Biochemist: The target is thioredoxin from Lentisphaerota: MSAVKHLTNSDFDAETSKGVVLVDFWAPWCGPCKMLGPILEQVAAEVGDTAIVAKVDIEENQDLAVRFKISNIPAIFILKDGAIVNQMVGMKDKTTLVNAIKNA

The starting design is a 76-residue minibinder: SFEELIRKAQELLEKNRKNLRPVAKFFYENFPEAQNEAFAFFMEWKRLGGGKISKKKYRKLSRELIKKVREKKREQ

In silico complex, binder last:
Amino acid sequence: MSAVKHLTNSDFDAETSKGVVLVDFWAPWCGPCKMLGPILEQVAAEVGDTAIVAKVDIEENQDLAVRFKISNIPAIFILKDGAIVNQMVGMKDKTTLVNAIKNA
Amino acid sequence: SFEELIRKAQELLEKNRKNLRPVAKFFYENFPEAQNEAFAFFMEWKRLGGGKISKKKYRKLSRELIKKVREKKREQ
């Protein structure tokens, strides 16, 4: 789906350097992570072009997982102009995530 | 029961040294209190070469994970 971007070690900084970006760190084997996917699609649809909603697969992008000090998943970060302004761990509902983006 | 879950976890660990996705899924679903420990185990397995890890190192990591899961259960 084109609404949620999939980021990697190589394009992360370029894609997150400006504006508000929500980043979800996940893995294919993580049940709660997969349940969060449809919620992120809804968040992306609601916020439109005011923010980017992105995902990072930690199995394929271990350098990013180390850099963000990920110790459990799903892990969600809100970046503003490349700086972390909020972080959450575990399942979150759409309203919580949309509000976190708007308050960034 | 908890001991039945442990027996299944040990079986999955033994049978799935080369692809831990079924193991990771089982631990996250059945030992929520030990998810941080399971996550650390799976990341270390990947760092040490994933499926290319020696059987000796893998068995040591597996025993340590089971020990930590038991410790987390006792803390509840």

How does it sit on the target?

Structural biologist: All structures and binding effects here come from computation, not measurement. From binder helix 2, Arg21, Ala24 and Tyr28 gather around Trp29 in a target loop, and Arg21 forms a salt bridge with target Glu59. From helix 3, Phe42 also meets Trp29, Asn36 and Phe39 lie against the target loop containing Asn72, and Met43 and Lys46 reach Gln62 in a target helix.

Biochemist: Binder Phe39 contacts target Ile58, Ile70, Ser71, Asn72 and Ile73. What does p.Phe39Tyr do?

Structural biologist: It is predicted to diminish binding sharply, and no reliable bound arrangement emerges. The isoleucines form a greasy patch, where a hydroxyl would probably shed water without finding a hydrogen-bond partner.

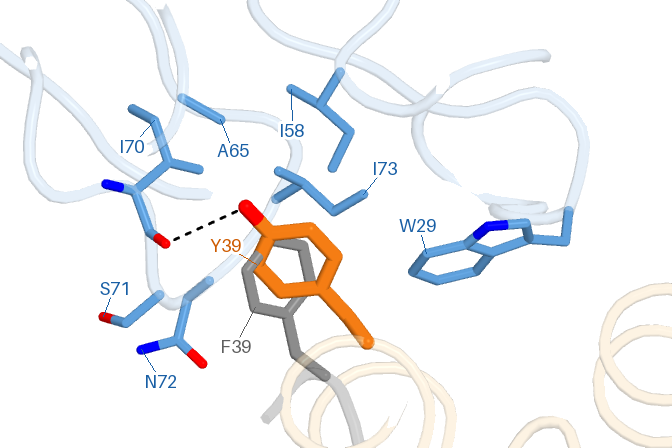
The p.Phe39Tyr change, old side chain gray and new orange, with target Trp29, Ile58, Ile70 and Ile73 among the residues in blue. Dashes in these pictures mark polar contacts in a single prediction; the text follows the consensus of the predictions, so the two can differ.

Biochemist: Binder Phe42 rests against target Trp29. What about p.Phe42Tyr?

Structural biologist: This variant is predicted to boost binding and becomes the baseline. The ring keeps Trp29 and now also contacts target Glu59, with a hydrogen bond. Here the hydroxyl has a partner, which likely explains the gain.

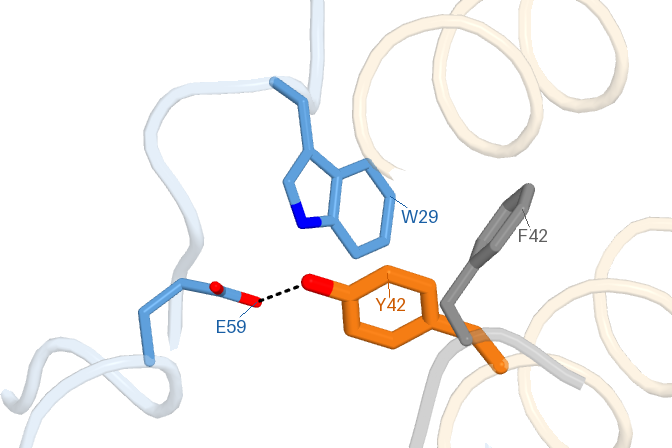
The p.Phe42Tyr change beside target Trp29 and Glu59.

Biochemist: With Tyr42 touching both Trp29 and Glu59, how does p.Tyr42Arg fare?

Structural biologist: It is expected to reduce affinity greatly. Arg42 makes a salt bridge with Glu59, but the binder shifts. Its Gln35 reaches Trp29 and its Lys46 pairs with target Asp63, while Arg21 and Ala24 leave Trp29 and Arg21 loses its own bridge. The two arginines may compete for Glu59.

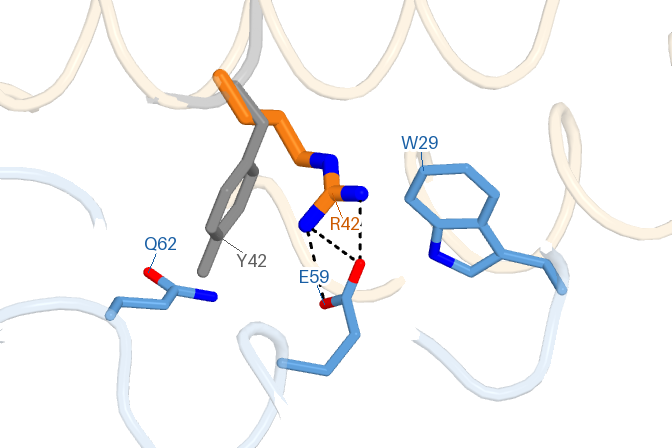
The p.Tyr42Arg change near target Trp29, Glu59 and Gln62, with the old binder laid onto the new pose.

Biochemist: Back at Phe39, among the target's isoleucines, what happens with p.Phe39Gln?

Structural biologist: Glutamine is predicted to destabilize the complex severely, and the binder cannot be placed with confidence. A flexible polar amide is presumably a poor substitute for a broad hydrophobic ring.

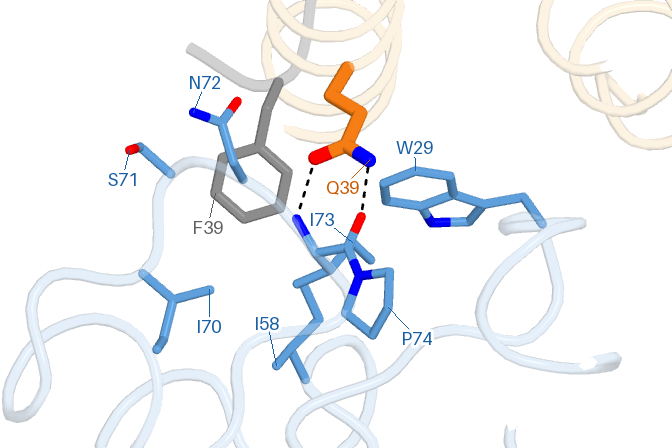
The p.Phe39Gln change amid target Trp29, Ile58, Ile70 and Ile73.

Biochemist: Binder Asn36 touches target Asn72 and hydrogen-bonds to it. And p.Asn36Glu?

Structural biologist: That is expected to enhance affinity, so Glu36 joins Tyr42 in the baseline. It still lies against Asn72, though without the hydrogen bond. The contacts do not explain the improvement.

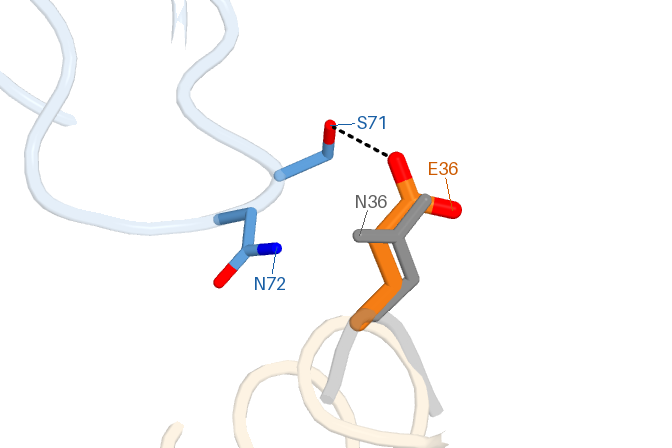
The p.Asn36Glu change beside target Ser71 and Asn72.

Biochemist: In this baseline, binder Met43 only grazes target Ile58 and Gln62. What comes of p.Met43Arg?

Structural biologist: It is predicted to diminish binding drastically, leaving no dependable pose. Methionine's contacts are light, but it borders the hydrophobic patch, where a charge may be costly to bury.

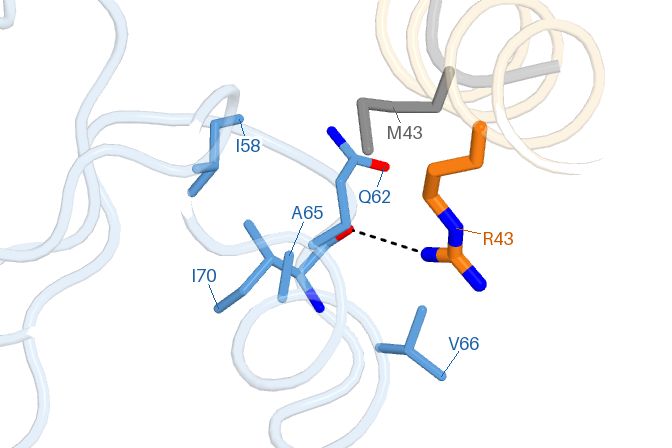
The p.Met43Arg change near target Ile58, Gln62, Ala65, Val66 and Ile70.

Biochemist: Phe39 still spans target Ile58 and the loop from Ile70 to Ile73. How about p.Phe39Asn?

Structural biologist: Asparagine is expected to reduce affinity steeply, again with no trustworthy placement. Tyrosine, glutamine and asparagine all bring polar groups, which suggests that this site needs a wholly nonpolar occupant.

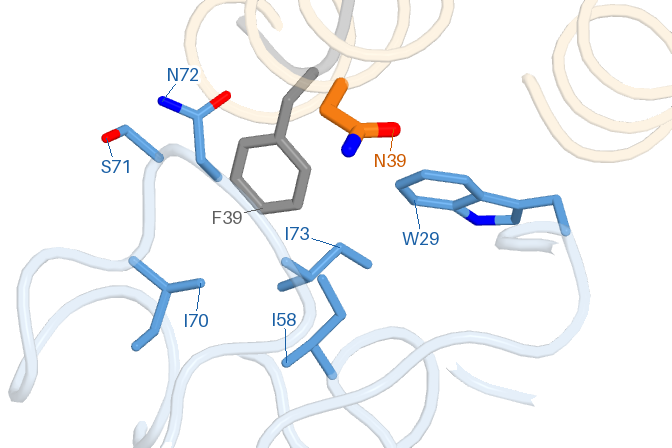
The p.Phe39Asn change amid target Trp29, Ile58, Ile70 and Ile73.

Biochemist: On helix 2, Ala24 touches target Trp29. What is the effect of p.Ala24Met?

Structural biologist: It is predicted to stabilize the complex substantially and enters the baseline. Met24 also meets Trp29, and its longer, flexible chain probably covers more of the indole ring. Its neighbours adjust too. Binder Arg21 settles against target Glu59, Tyr42 trades its contact and hydrogen bond with Glu59 for contact with target Ile58, and Lys46 loses a salt bridge it has with Glu59 in the preceding baseline.

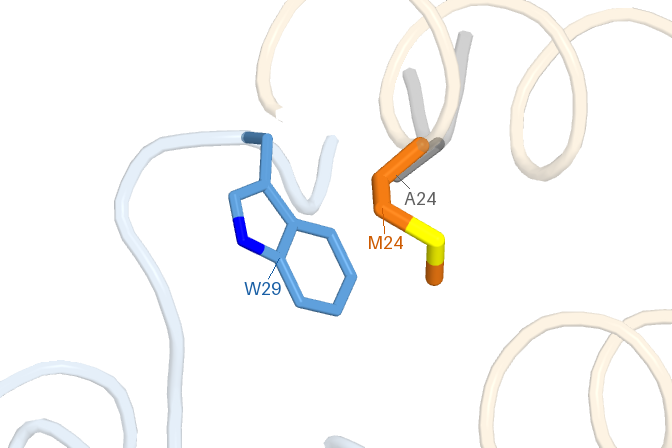
The p.Ala24Met change beside target Trp29.

Biochemist: Binder Tyr28 now lies against target Trp29, Cys30 and Ile73 and hydrogen-bonds to Asn72. What does p.Tyr28Thr give?

Structural biologist: This variant is predicted to diminish binding heavily and has no convincing docked position. Short, branched threonine probably cannot span the two target loops as the ring does.

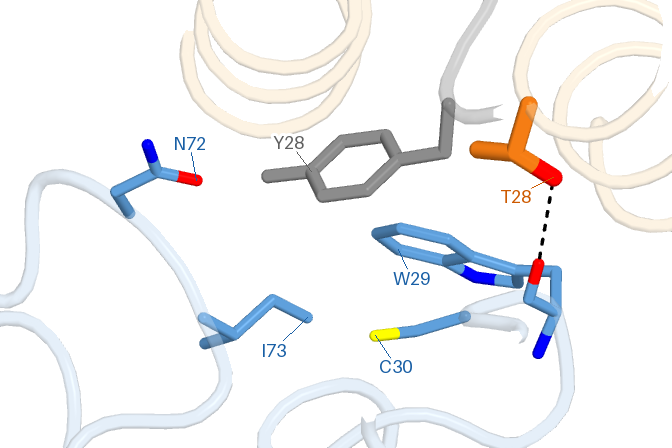
The p.Tyr28Thr change with target Trp29, Cys30, Asn72 and Ile73.

Biochemist: Lys25, also on helix 2, just brushes target Trp29. What if p.Lys25Glu reverses its charge?

Structural biologist: Predicted binding is about the same, so the baseline keeps lysine. Glu25 makes fuller contact with Trp29, while binder Arg21 loses its packing against target Glu59. These effects may cancel, or both may be minor.

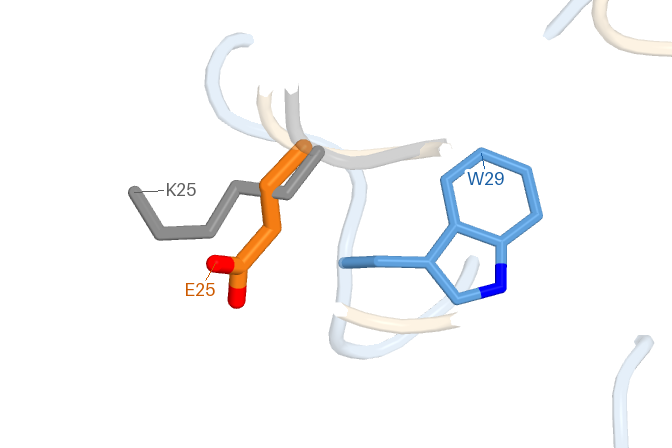
The p.Lys25Glu change beside target Trp29.

Biochemist: Binder Glu71, on helix 4, has no lasting contact with the target. And p.Glu71Lys?

Structural biologist: Affinity is expected to stay essentially unchanged, and the change is not kept. Lysine makes no lasting contact either, so the charge is probably too remote to matter.

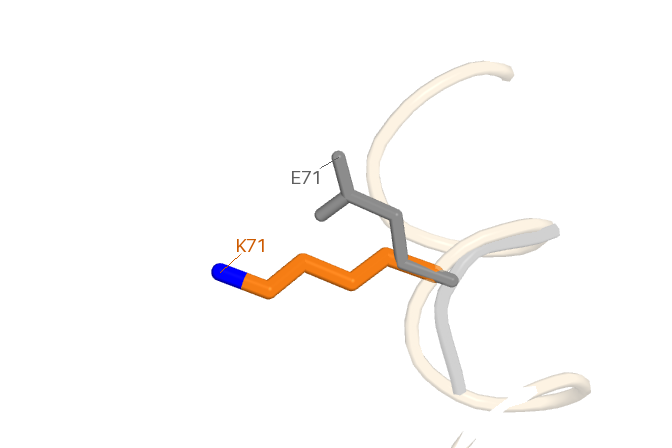
The p.Glu71Lys change, with no target residue close enough to draw.

Biochemist: Gln35 on helix 3 skims target Asn72. How does p.Gln35Phe turn out?

Structural biologist: It is predicted to destabilize the complex markedly. Phe35 presses against Asn72, but binder Phe39 loses its contact with that residue. The added ring may disturb how Phe39 sits on the loop.

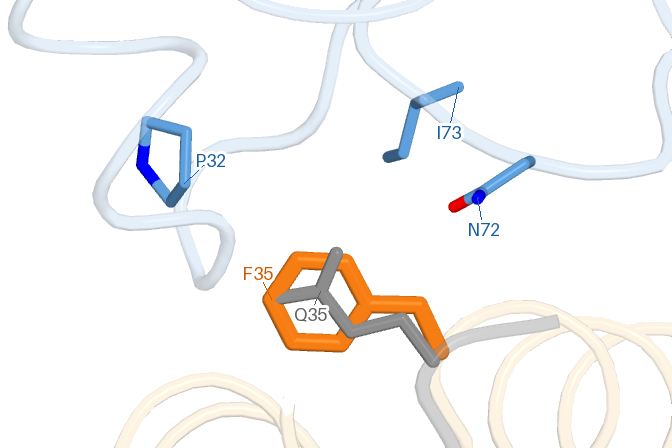
The p.Gln35Phe change near target Pro32, Asn72 and Ile73.

Biochemist: Its neighbour Glu36 leans on target Asn72. What about p.Glu36Tyr?

Structural biologist: Tyrosine is expected to reduce affinity. It contacts target Ser71 instead of Asn72, perhaps because the bulky ring fits poorly where asparagine and glutamate sit.

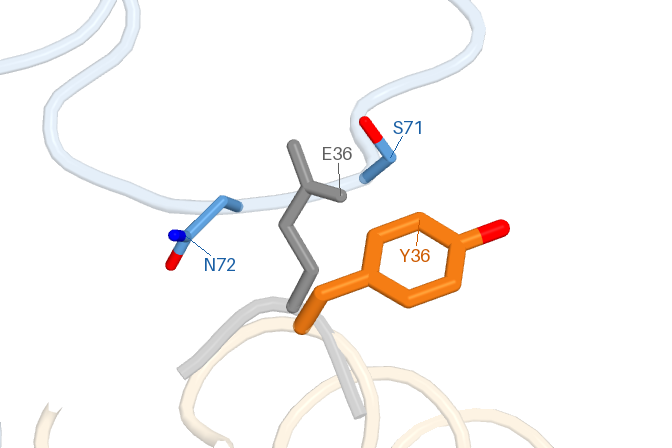
The p.Glu36Tyr change beside target Ser71 and Asn72.

Biochemist: Further along helix 3, Lys46 lies against target Gln62. What follows from p.Lys46Asp?

Structural biologist: It is predicted to diminish binding, even though Asp46 keeps that contact and adds a hydrogen bond to Gln62. One plausible cause is repulsion from nearby target Glu59, whose negative charge would suit lysine better.

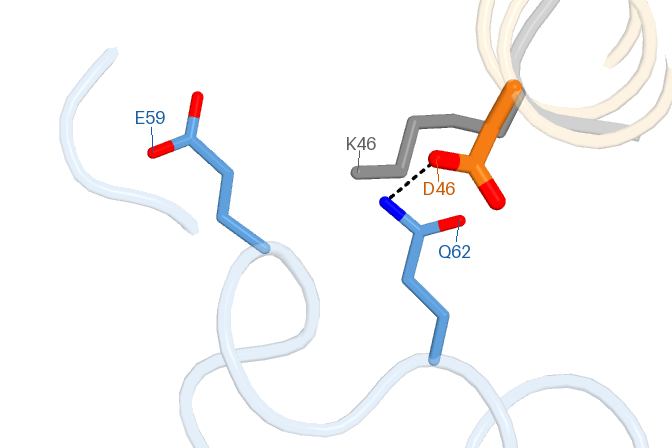
The p.Lys46Asp change near target Glu59 and Gln62.

Biochemist: Binder Met24 rests on target Trp29. How does p.Met24Tyr compare?

Structural biologist: It is predicted to destabilize the complex greatly, with no credible binding geometry. Since both alanine and methionine fit, the space seems to accept a small or pliable side chain more readily than a rigid ring with a polar tip.

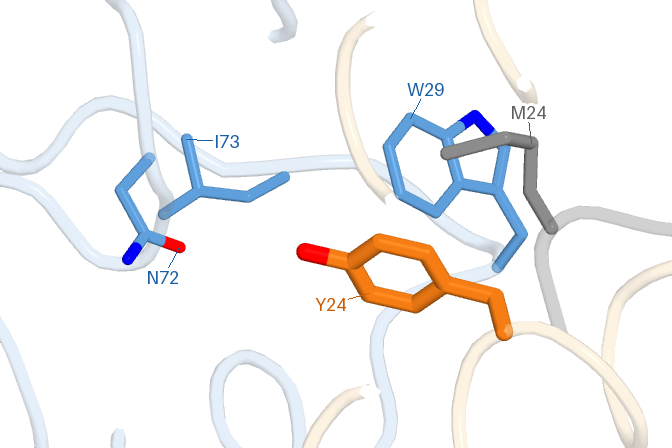
The p.Met24Tyr change with target Trp29, Asn72 and Ile73.

Biochemist: Tyr28 links target Trp29 and Cys30 with Asn72 and Ile73. What happens with p.Tyr28Gln?

Structural biologist: This is expected to reduce affinity sharply. Gln28 keeps Cys30, touches target Pro32 and hydrogen-bonds to the backbone of target Gly31. However, it gives up Trp29, Asn72 and Ile73, and binder Tyr42 also loses Trp29. The new polar bond apparently cannot repay the lost packing.

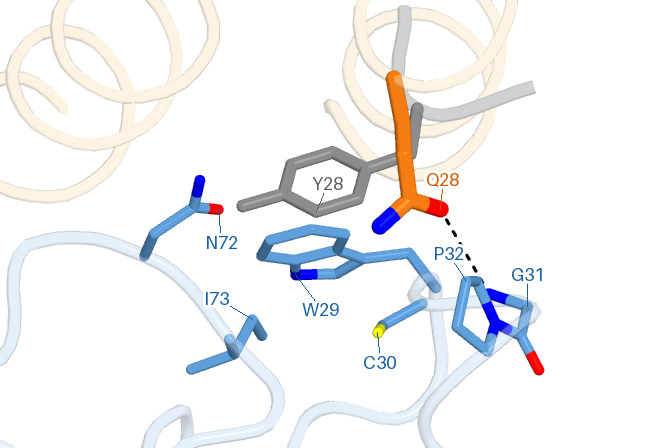
The p.Tyr28Gln change with target Trp29, Cys30, Gly31, Pro32, Asn72 and Ile73.

Biochemist: And p.Tyr28Leu, replacing that same ring between the two target loops?

Structural biologist: Leucine is predicted to diminish binding severely. It holds on to Trp29 and Cys30 but loses Ile73 and the bond to Asn72. Hydrophobicity alone seems insufficient without the reach to meet both loops.

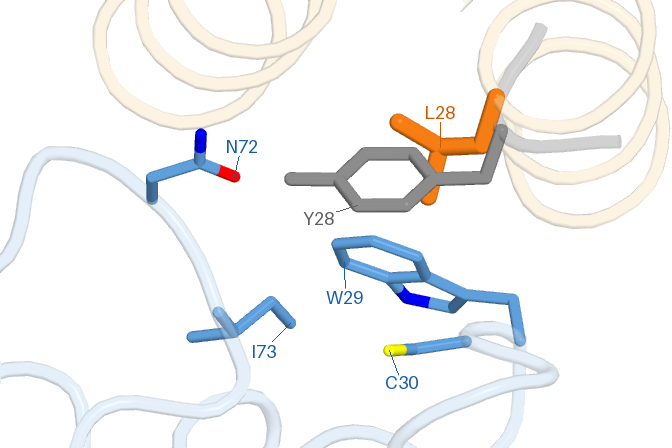
The p.Tyr28Leu change with target Trp29, Cys30, Asn72 and Ile73.

Biochemist: Tyr28 has both its ring contacts and its hydrogen bond to target Asn72. What does p.Tyr28Phe do?

Structural biologist: It is expected to reduce affinity, though less than the other replacements here. Phe28 retains target Trp29, Cys30 and Ile73, but the hydrogen bond is gone, and binder Glu36 loses contact with Asn72. This suggests that the ring does much of the work and the hydroxyl adds to it.

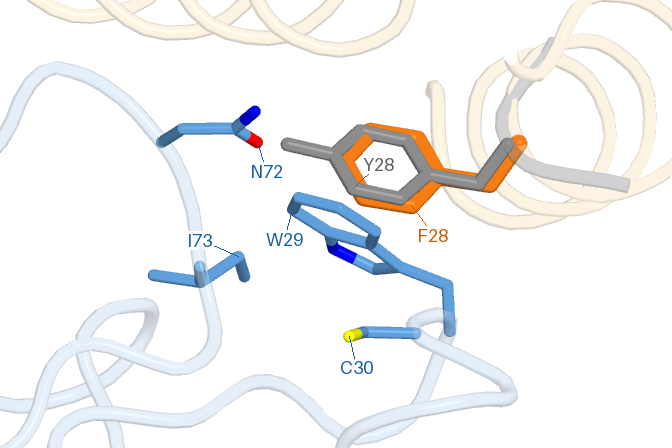
The p.Tyr28Phe change with target Trp29, Cys30, Asn72 and Ile73.

Biochemist: Which design ranks highest overall?

Structural biologist: The baseline carrying p.Ala24Met+p.Asn36Glu+p.Phe42Tyr. Together these changes are predicted to boost binding greatly over the start, and the interface is modelled with confidence. Its sequence is: SFEELIRKAQELLEKNRKNLRPVMKFFYENFPEAQEEAFAFYMEWKRLGGGKISKKKYRKLSRELIKKVREKKREQ

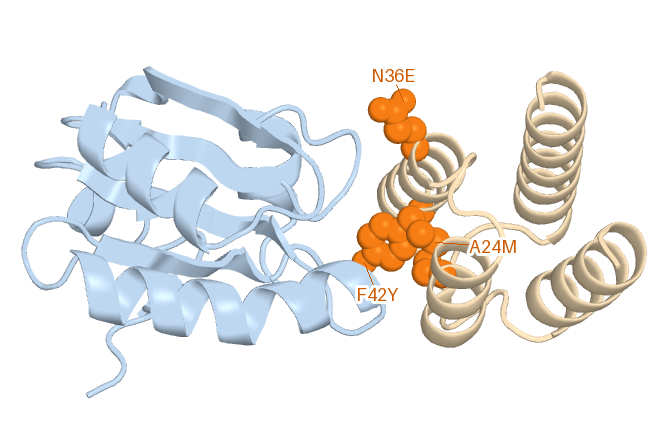
The whole final complex, target pale blue and binder pale orange, with side chains that differ from the start as orange spheres.

Biochemist: So what does this target want from a binder?

Structural biologist: The predictions favor close hydrophobic packing around target Trp29 and across Ile58, Ile70 and Ile73. On the binder, that means a nonpolar ring at Phe39, a flexible hydrophobic chain at Met24, and Tyr28 to span both loops and hydrogen-bond to target Asn72. Position 42 favors tyrosine, which ends up against Trp29 and Ile58 without its earlier hydrogen bond. Around this core, binder Arg21 pairs with target Glu59, Glu36 meets target Asn72, and Met43 and Lys46 lie against target Gln62.

The predictions disfavor polar groups at binder position 39, nonaromatic residues at 28, arginine at 42 or 43, aspartate at 46, and bulky rings at 24, 35 or 36. Charge reversal at 25 or 71 makes little difference. A new hydrogen bond or salt bridge is not expected to help when it costs the packing around Trp29.